# Substitutions in a minibinder against bacterial hypoxanthine phosphoribosyltransferase

A lysine on a target helix was the most distinctive residue of the binding site, offering both a positive charge and a long hydrocarbon stem. The target was bacterial hypoxanthine phosphoribosyltransferase, a purine salvage enzyme, and the design was a 72-residue minibinder. All structures, and every gain, loss or absence of change, were computed rather than measured.

Target sequence: MDKLIFFPKETIEKRIQEIALQIQKDYIGKKFLLLGVLNGAYMFVADLSRVLWEHGCRNFEVDFVGISSYGVGIKSSKKPKLTKDISIDIANRHVLIVEDIIETGFTLQYVYDLLKRRNPLSLKTIVLLSKPEKKQIKRIPEYVGFEVSGNTWVEGYGLDTGGLGRGSPDIFKRNNMD

Starting design: QSDEPREFSKEEIEQLVREVVEEEGAGGISEKKFQEIVESQMEIQKRLEGLAPYTRTENKRIIRRYLKIVLQ

In silico complex, binder last:
Amino acid sequence: MDKLIFFPKETIEKRIQEIALQIQKDYIGKKFLLLGVLNGAYMFVADLSRVLWEHGCRNFEVDFVGISSYGVGIKSSKKPKLTKDISIDIANRHVLIVEDIIETGFTLQYVYDLLKRRNPLSLKTIVLLSKPEKKQIKRIPEYVGFEVSGNTWVEGYGLDTGGLGRGSPDIFKRNNMD
Amino acid sequence: QSDEPREFSKEEIEQLVREVVEEEGAGGISEKKFQEIVESQMEIQKRLEGLAPYTRTENKRIIRRYLKIVLQ
């Protein structure tokens, strides 16, 4: 089974540079929290935070939530479950949720609703990959890295297949899976 | 002369793939695998859309990573 490089790390880096400049503009004069959704977003958060730092945008904290997509006894529901909560009190903080991929959007909506109840000063979302054809929620991320066809399977750069592949610097697509 | 970012033609990408294959000692690669790498790099370049194009060095780095995958 062949894998094709879909977004090499060099493309990902160029796009993160663009997004970081926009974040820097949007958050001028604001302390904010980069909140990664584990496990998939761990590389994206790390790279985004380093690029922000290099651009001189340094007034941010980093924290994570852990979300599992397995349904408790119900495979077809795929309901999100909180497996690690944030450690920082976000009341009256500017929060930027960092996700690896949005497909149906149920994970994003779950995290958004959970955090909104904690009265952040603002709550926005950045996703590296979006499959707009799969989207089943109305929430639109404020920052989108790339759009990908709904029937394209991707792995690497934090995204896994069966728990493997997250460590690749490149995003691959599966050549013979459509 | 410099390593300026620009769009590379298919013929130029083929030449870069040949250079990487020689540098990695992979001259035994099949024509099918060679063309797979060329086509992959052409698609990767196309997927940049509005992003800055690659330099020659970046193209070769990507090609080298893919060559190592193809040879496994």
């Amino acid at each position: 089974m062949d894998k094709l490089i879909f977004f090499p790390k060099e493309t990902i880096e160029k796009r993160i540079q663009e997004i970081a400049l926009q974040i820097q503009k949007d958050y001028i004069g604001k302390k904010f929290l980069l909140l990664g959704v584990l496990n998939g977003a761990y590389m994206f958060v790390a790279d985004l935070s380093r690029v922000l730092w290099e651009h001189g945008c340094r007034n941010f904290e980093v924290d994570f939530v852990g979300i599992s997509s397995y349904g408790v006894g119900i495979k077809s529901s795929k309901k999100p479950k909180l497996t690690k909560d944030i450690s920082i009190d976000i009341a009256n903080r500017h929060v930027l949720i960092v996700e690896d991929i949005i497909e149906t959007g149920f994970t994003l909506q779950y995290v958004y609703d959970l955090l909104k109840r904690r009265n952040p000063l603002s709550l926005k979302t950045i996703v590296l990959l979006s499959k707009p054809e799969k989207k089943q929620i109305k929430r639109i991320p404020e920052y989108v890295g790339f759009e990908v066809s709904g029937n394209t399977w991707v792995e690497g750069y934090g995204l896994d297949t069966g728990g493997l592949g997250r460590g690749s610097p490149d995003i691959f697509k599966r050549n013979n899976m459509d | 002369q410099s390593d300026e970012p620009r769009e590379f033609s298919k013929e130029e990408i083929e030449q870069l793939v040949r250079e990487v294959v020689e540098e990695e000692g992979a001259g035994g690669i099949s024509e099918k695998k060679f063309q797979e790498i060329v086509e992959s790099q052409m698609e990767i370049q196309k997927r940049l859309e509005g992003l800055a194009p690659y330099t020659r060095t970046e193209n070769k780095r990507i090609i080298r990573r893919y060559l190592k995958i193809v040879l496994q």

That lysine, K14, met binder residues L48, L51, Y54 and E58. The binder's second and third helices and their connecting loop covered a site running from the target's N-terminal strand, past P8, onto this helix, and taking in target D170 and F172. Each variant was made from the best design so far and compared with it.

## I69->L

With I69->L in the binder's third helix, the variant ranked about level with the start. Leucine lay against target F172 as isoleucine had, suggesting that either hydrophobic shape suited the ring. The backbone of binder A52 also gained a hydrogen bond to target K14. The substitution was not kept.

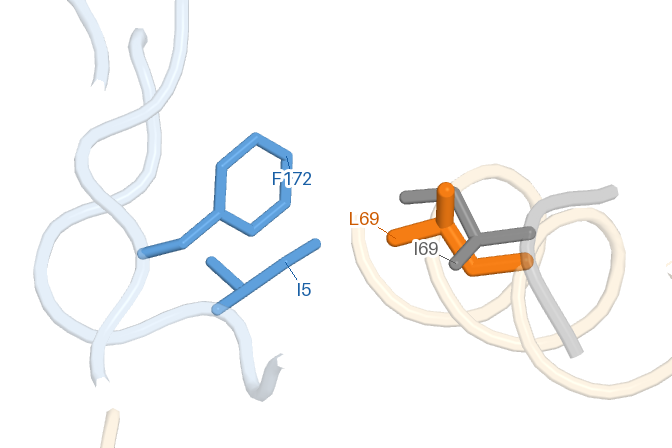
Binder I69->L beside target I5 and F172, with the old side chain gray, the new one orange and target residues blue. Throughout, dashed lines are the polar contacts of just the one model drawn; the text counts only contacts that most of the models share.

## E58->D and Y66->M

Combining E58->D and Y66->M, both in the third helix, gave a far lower rank. Binder E58 had formed a salt bridge with target K14, and Y66 had rested on target L4 and I5. Aspartate shortened the acid's reach and methionine removed a ring, but no reliable complex was predicted, and the two effects could not be separated.

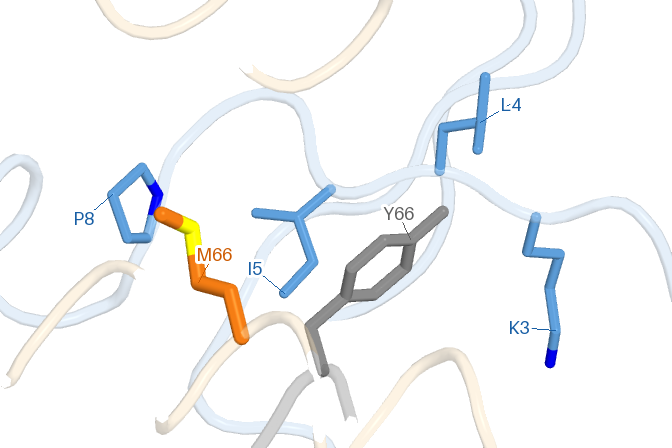
Binder Y66->M near target K3, L4, I5 and P8.

## Y54->D and Y66->R

The variant carrying Y54->D and Y66->R ranked far lower and could not be placed on the target with confidence. In the binder's loop, Y54 had lain against target E10 and K14 and hydrogen-bonded to T11. Aspartate may have been repelled by E10, and arginine may have suited the nonpolar L4 and I5 poorly. Either could have been responsible.

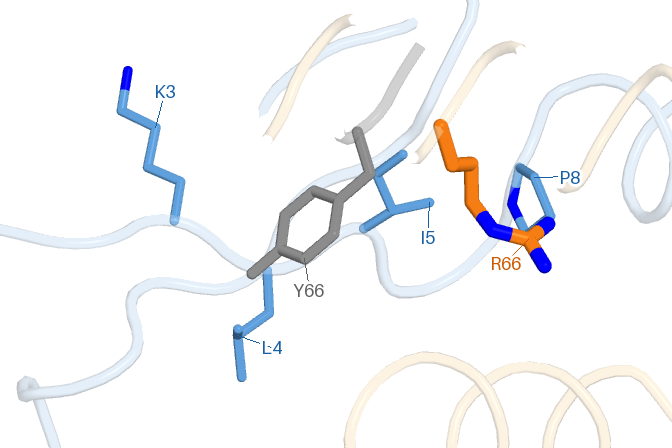
Binder Y66->R, overlaid on the earlier design's pose, near target K3, L4, I5 and P8.

## E58->Y

Predicted affinity was far lower with E58->Y alone. Tyrosine could not reproduce the glutamate's salt bridge to target K14, and its ring needed more room. Without a dependable model of the complex, lost charge and crowding both remained possible causes.

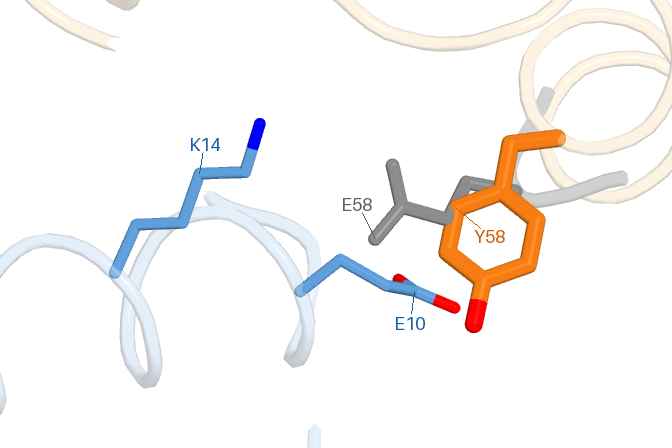
Binder E58->Y beside target E10 and K14.

## L48->V

L48->V, in the second helix, ranked far below the start and left the binding mode uncertain. Leucine had fitted against target T11 and K14. Valine is shorter and less favorable in helices, so it may have fallen short of that surface or unsettled the binder.

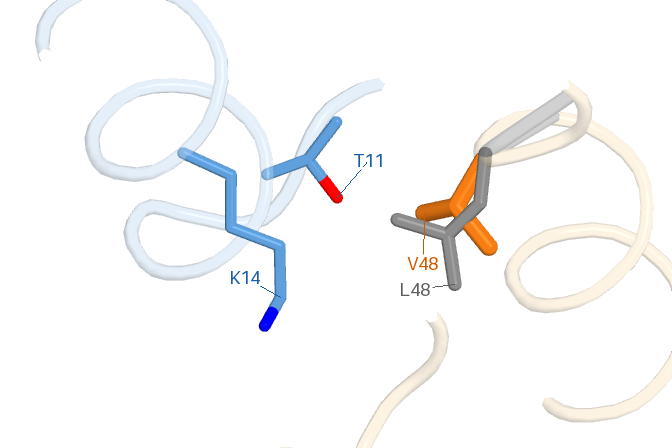
Binder L48->V beside target T11 and K14.

## L51->I

The loop substitution L51->I lowered predicted affinity. Leucine had contacted target K14, R15 and E18, whereas isoleucine reached only the first two. Moving the branch closer to the backbone apparently reduced coverage of these long side chains, even at equal volume.

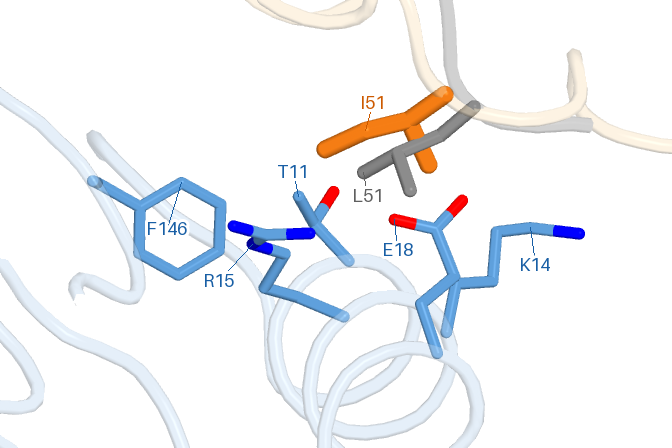
Binder L51->I with target T11, K14, R15, E18 and F146.

## R47->A

After R47->A in the second helix, the design ranked far lower. Arginine had hydrogen-bonded to the backbone of target F6 and lain along F6 and F7. No convincing complex emerged, plausibly because a methyl group could supply neither the bond nor the extended surface.

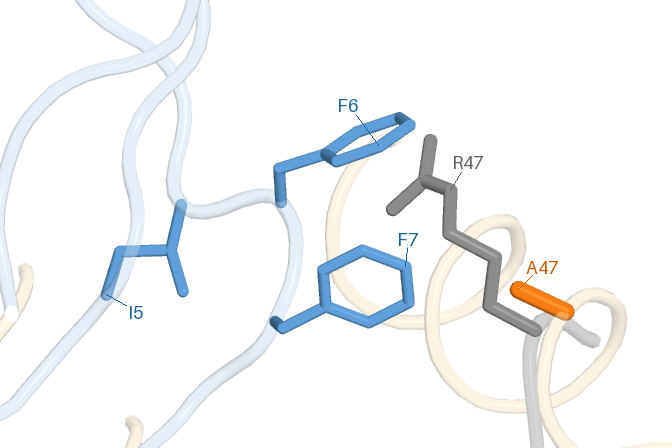
Binder R47->A, superimposed on the earlier design's pose, beside target I5, F6 and F7.

## K32->E and E36->L

Together, K32->E and E36->L in the second helix raised predicted affinity, and this variant became the best design so far. Binder E36 had sat near the similarly charged target D2, whereas leucine was neutral and grazed target M1 and L4. Position 32 made no consistent target contact before or after.

Two hydrogen bonds also appeared, linking the binder's A52 backbone to target K14 and binder Y66 to the backbone of target K3. Relief of charge repulsion was a plausible explanation for the gain, although neither substitution was tested alone.

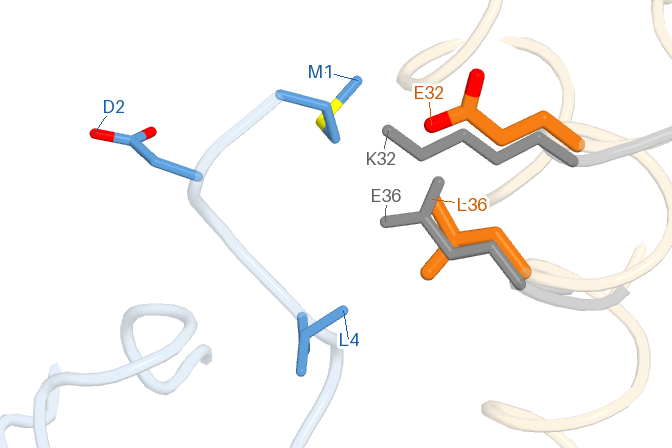
Binder E36->L and K32->E, shown with target M1, D2 and L4.

## Y54->L and R61->F

Pairing Y54->L with R61->F left the variant ranked far lower, with no trustworthy bound structure. Leucine removed the ring that had covered target E10 and K14, along with the hydrogen-bonding group near T11. Phenylalanine, in the third helix, could not maintain the salt bridge from binder R61 to target E10. Either loss may have mattered.

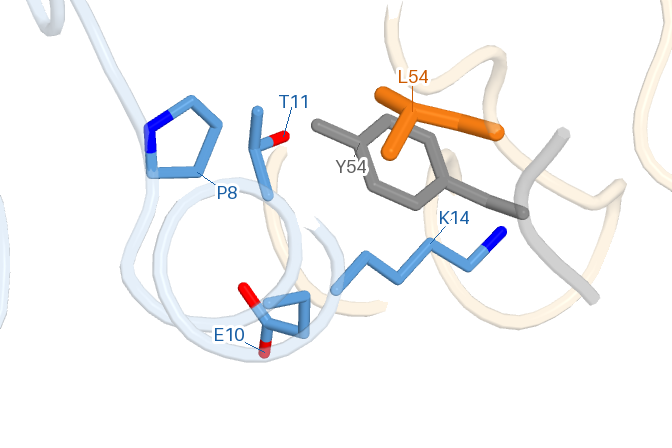
Binder Y54->L with target P8, E10, T11 and K14.

## A52->K and Y54->F

The loop substitutions A52->K and Y54->F ranked higher, and both were carried forward. Position 52 kept its hydrogen bond to target K14, which used the binder's backbone. Phenylalanine stayed against target E10 and K14 but gave up the bond to T11, and binder E58 lost a contact with E10.

The tyrosine hydroxyl therefore seemed dispensable. The contacts did not explain the improvement, however, or show which substitution produced it.

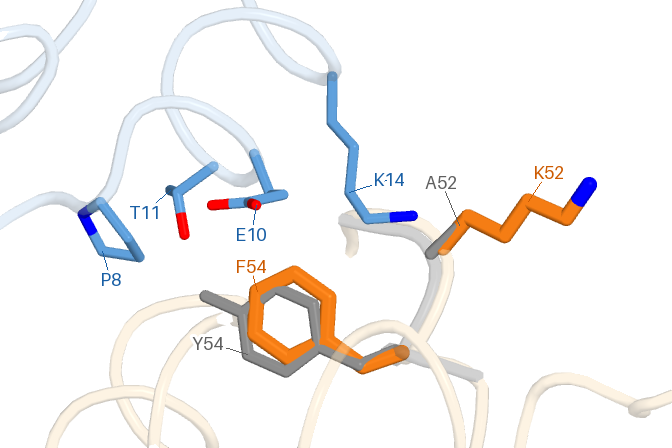
Binder Y54->F and A52->K with target P8, E10, T11 and K14.

## I69->L

On this newer background, I69->L left predicted affinity essentially unchanged. Isoleucine had touched target M1 and F172, and leucine retained only F172, suggesting that the M1 contact added little. Isoleucine stayed in the design.

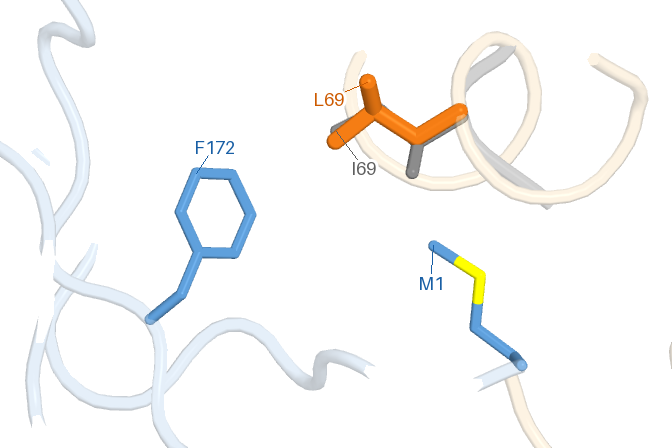
Binder I69->L beside target M1 and F172.

## R65->I

A far lower rank followed R65->I in the third helix. Arginine had formed salt bridges with target E10 and D170, despite lying near the positive K9. Isoleucine instead contacted target I5 and F172, and the binder shifted.

Binder R47 gained a hydrogen bond to the target I5 backbone and L48 reached target F7 and P8, while L51 lost target K14 and R15. The new contacts apparently could not replace a charge that had held two parts of the target at once.

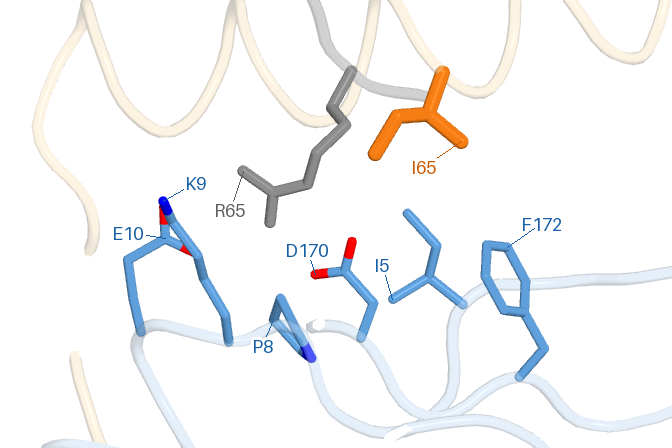
Binder R65->I with target I5, P8, K9, E10, D170 and F172.

## Y66->G

Predicted affinity was higher with Y66->G, which joined the best design so far. Tyrosine had covered target L4 and I5 and hydrogen-bonded to the K3 backbone, whereas glycine only brushed I5. Meanwhile, binder I69 exchanged its contact with target M1 for K3 and I5.

Glycine usually destabilizes helices, but removing the ring may have let this helix settle better against the target strand. The earlier methionine and arginine were both long and had come with other substitutions, so they did not contradict that reading.

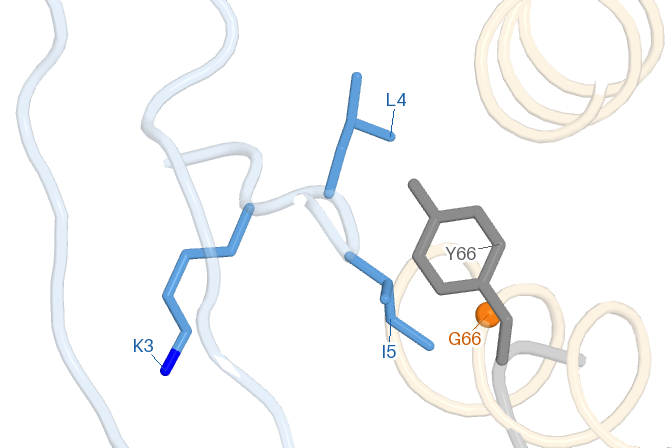
Binder Y66->G beside target K3, L4 and I5.

## L48->Y

The L48->Y variant ranked far lower. Tyrosine kept the contact with target T11 but left K14 for F7 and F146. Binder L51 lost target R15 and E18, and I69 lost target I5, although L36 gained target N175. Since the smaller valine had also fared badly, position 48 appeared to require a close fit that leucine supplied.

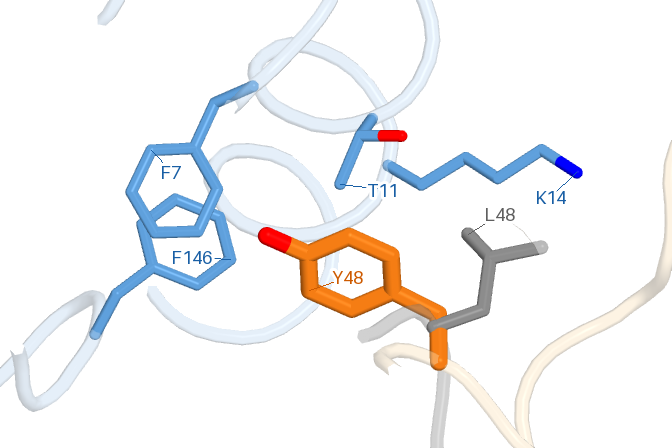
Binder L48->Y with target F7, T11, K14 and F146.

## I62->Q and V70->I

Introducing I62->Q and V70->I into the third helix made predicted affinity far lower. Binder I62 had nestled against target P8 and E10, and glutamine kept P8 while hydrogen-bonding to E10. Position 70 went from skimming target L4 to contacting D2, and binder L51 lost target R15. The new hydrogen bond may not have repaid the cost of burying a polar group, but neither substitution was isolated.

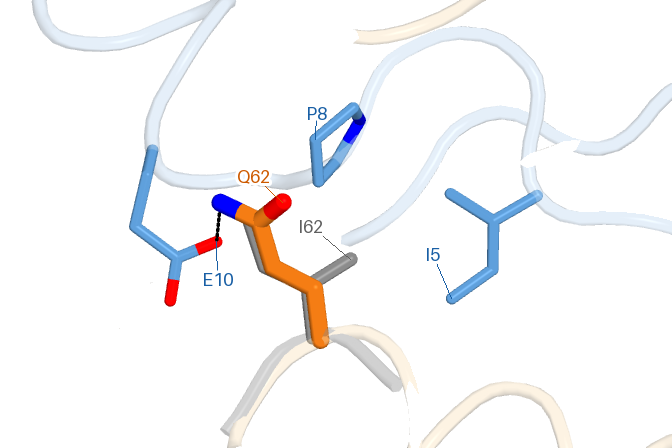
Binder I62->Q beside target I5, P8 and E10.

## R47->A and I62->K

With R47->A and I62->K, the variant ranked far lower and had no well-defined placement. Alanine again removed the side chain that had engaged target F6 and F7, while lysine introduced a charge where isoleucine had met target P8 and E10. R47->A had already been very costly alone, so the lysine's share remained unknown.

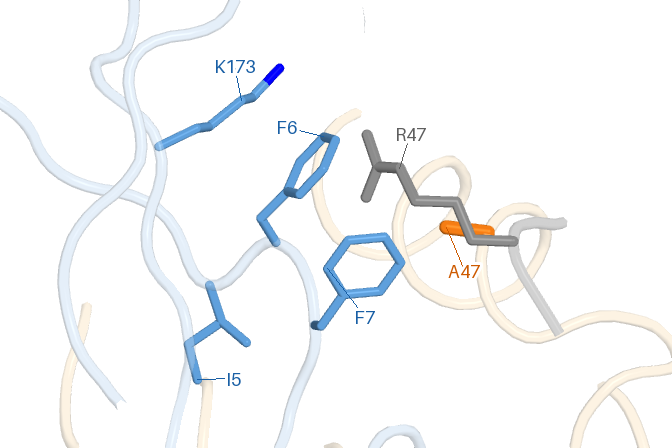
Binder R47->A, overlaid on the earlier design's pose, with target I5, F6, F7 and K173.

## The design with K32->E, E36->L, A52->K, Y54->F and Y66->G

The best design overall carried these five substitutions. It ranked far higher than the start, and its interface was predicted with confidence.

Final design: QSDEPREFSKEEIEQLVREVVEEEGAGGISEEKFQLIVESQMEIQKRLEGLKPFTRTENKRIIRRGLKIVLQ

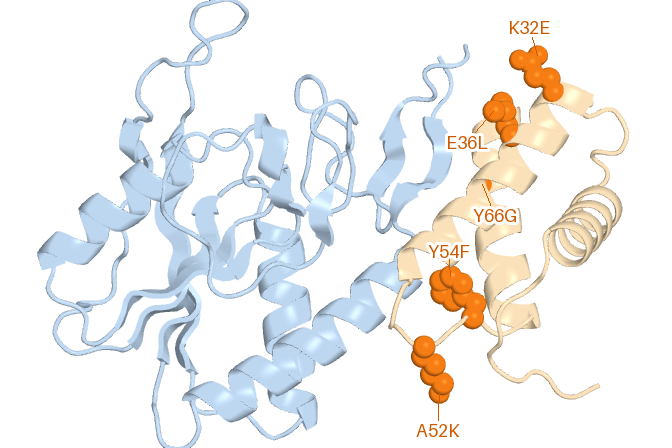
The whole final complex, with the target pale blue, the binder pale orange and side chains that differ from the start as orange spheres.

Along the target helix, the predictions favored closely fitted nonpolar side chains on the binder: leucine at 48 against T11 and K14, leucine at 51 across K14, R15 and E18, and an aromatic ring at 54 over E10 and K14. They also favored two binder arginines, R47 at target F6 and F7, and R65 between target E10 and D170.

Binder I44 and I62 flanked target P8, although I44 was never varied and I62 changed only in pairs. Position 69 accepted either isoleucine or leucine against target F172. Near the target's N-terminal strand, the predictions preferred glycine to tyrosine at binder position 66 and, on paired evidence, a neutral residue at 36.

The changes to avoid were resizing or rebranching the binder's leucines at 48 and 51, removing arginine at 47 or 65, and putting tyrosine at 58. Less certainly, the predictions also argued against losing the ring at 54, making 62 polar, or leaving an acid beside target D2.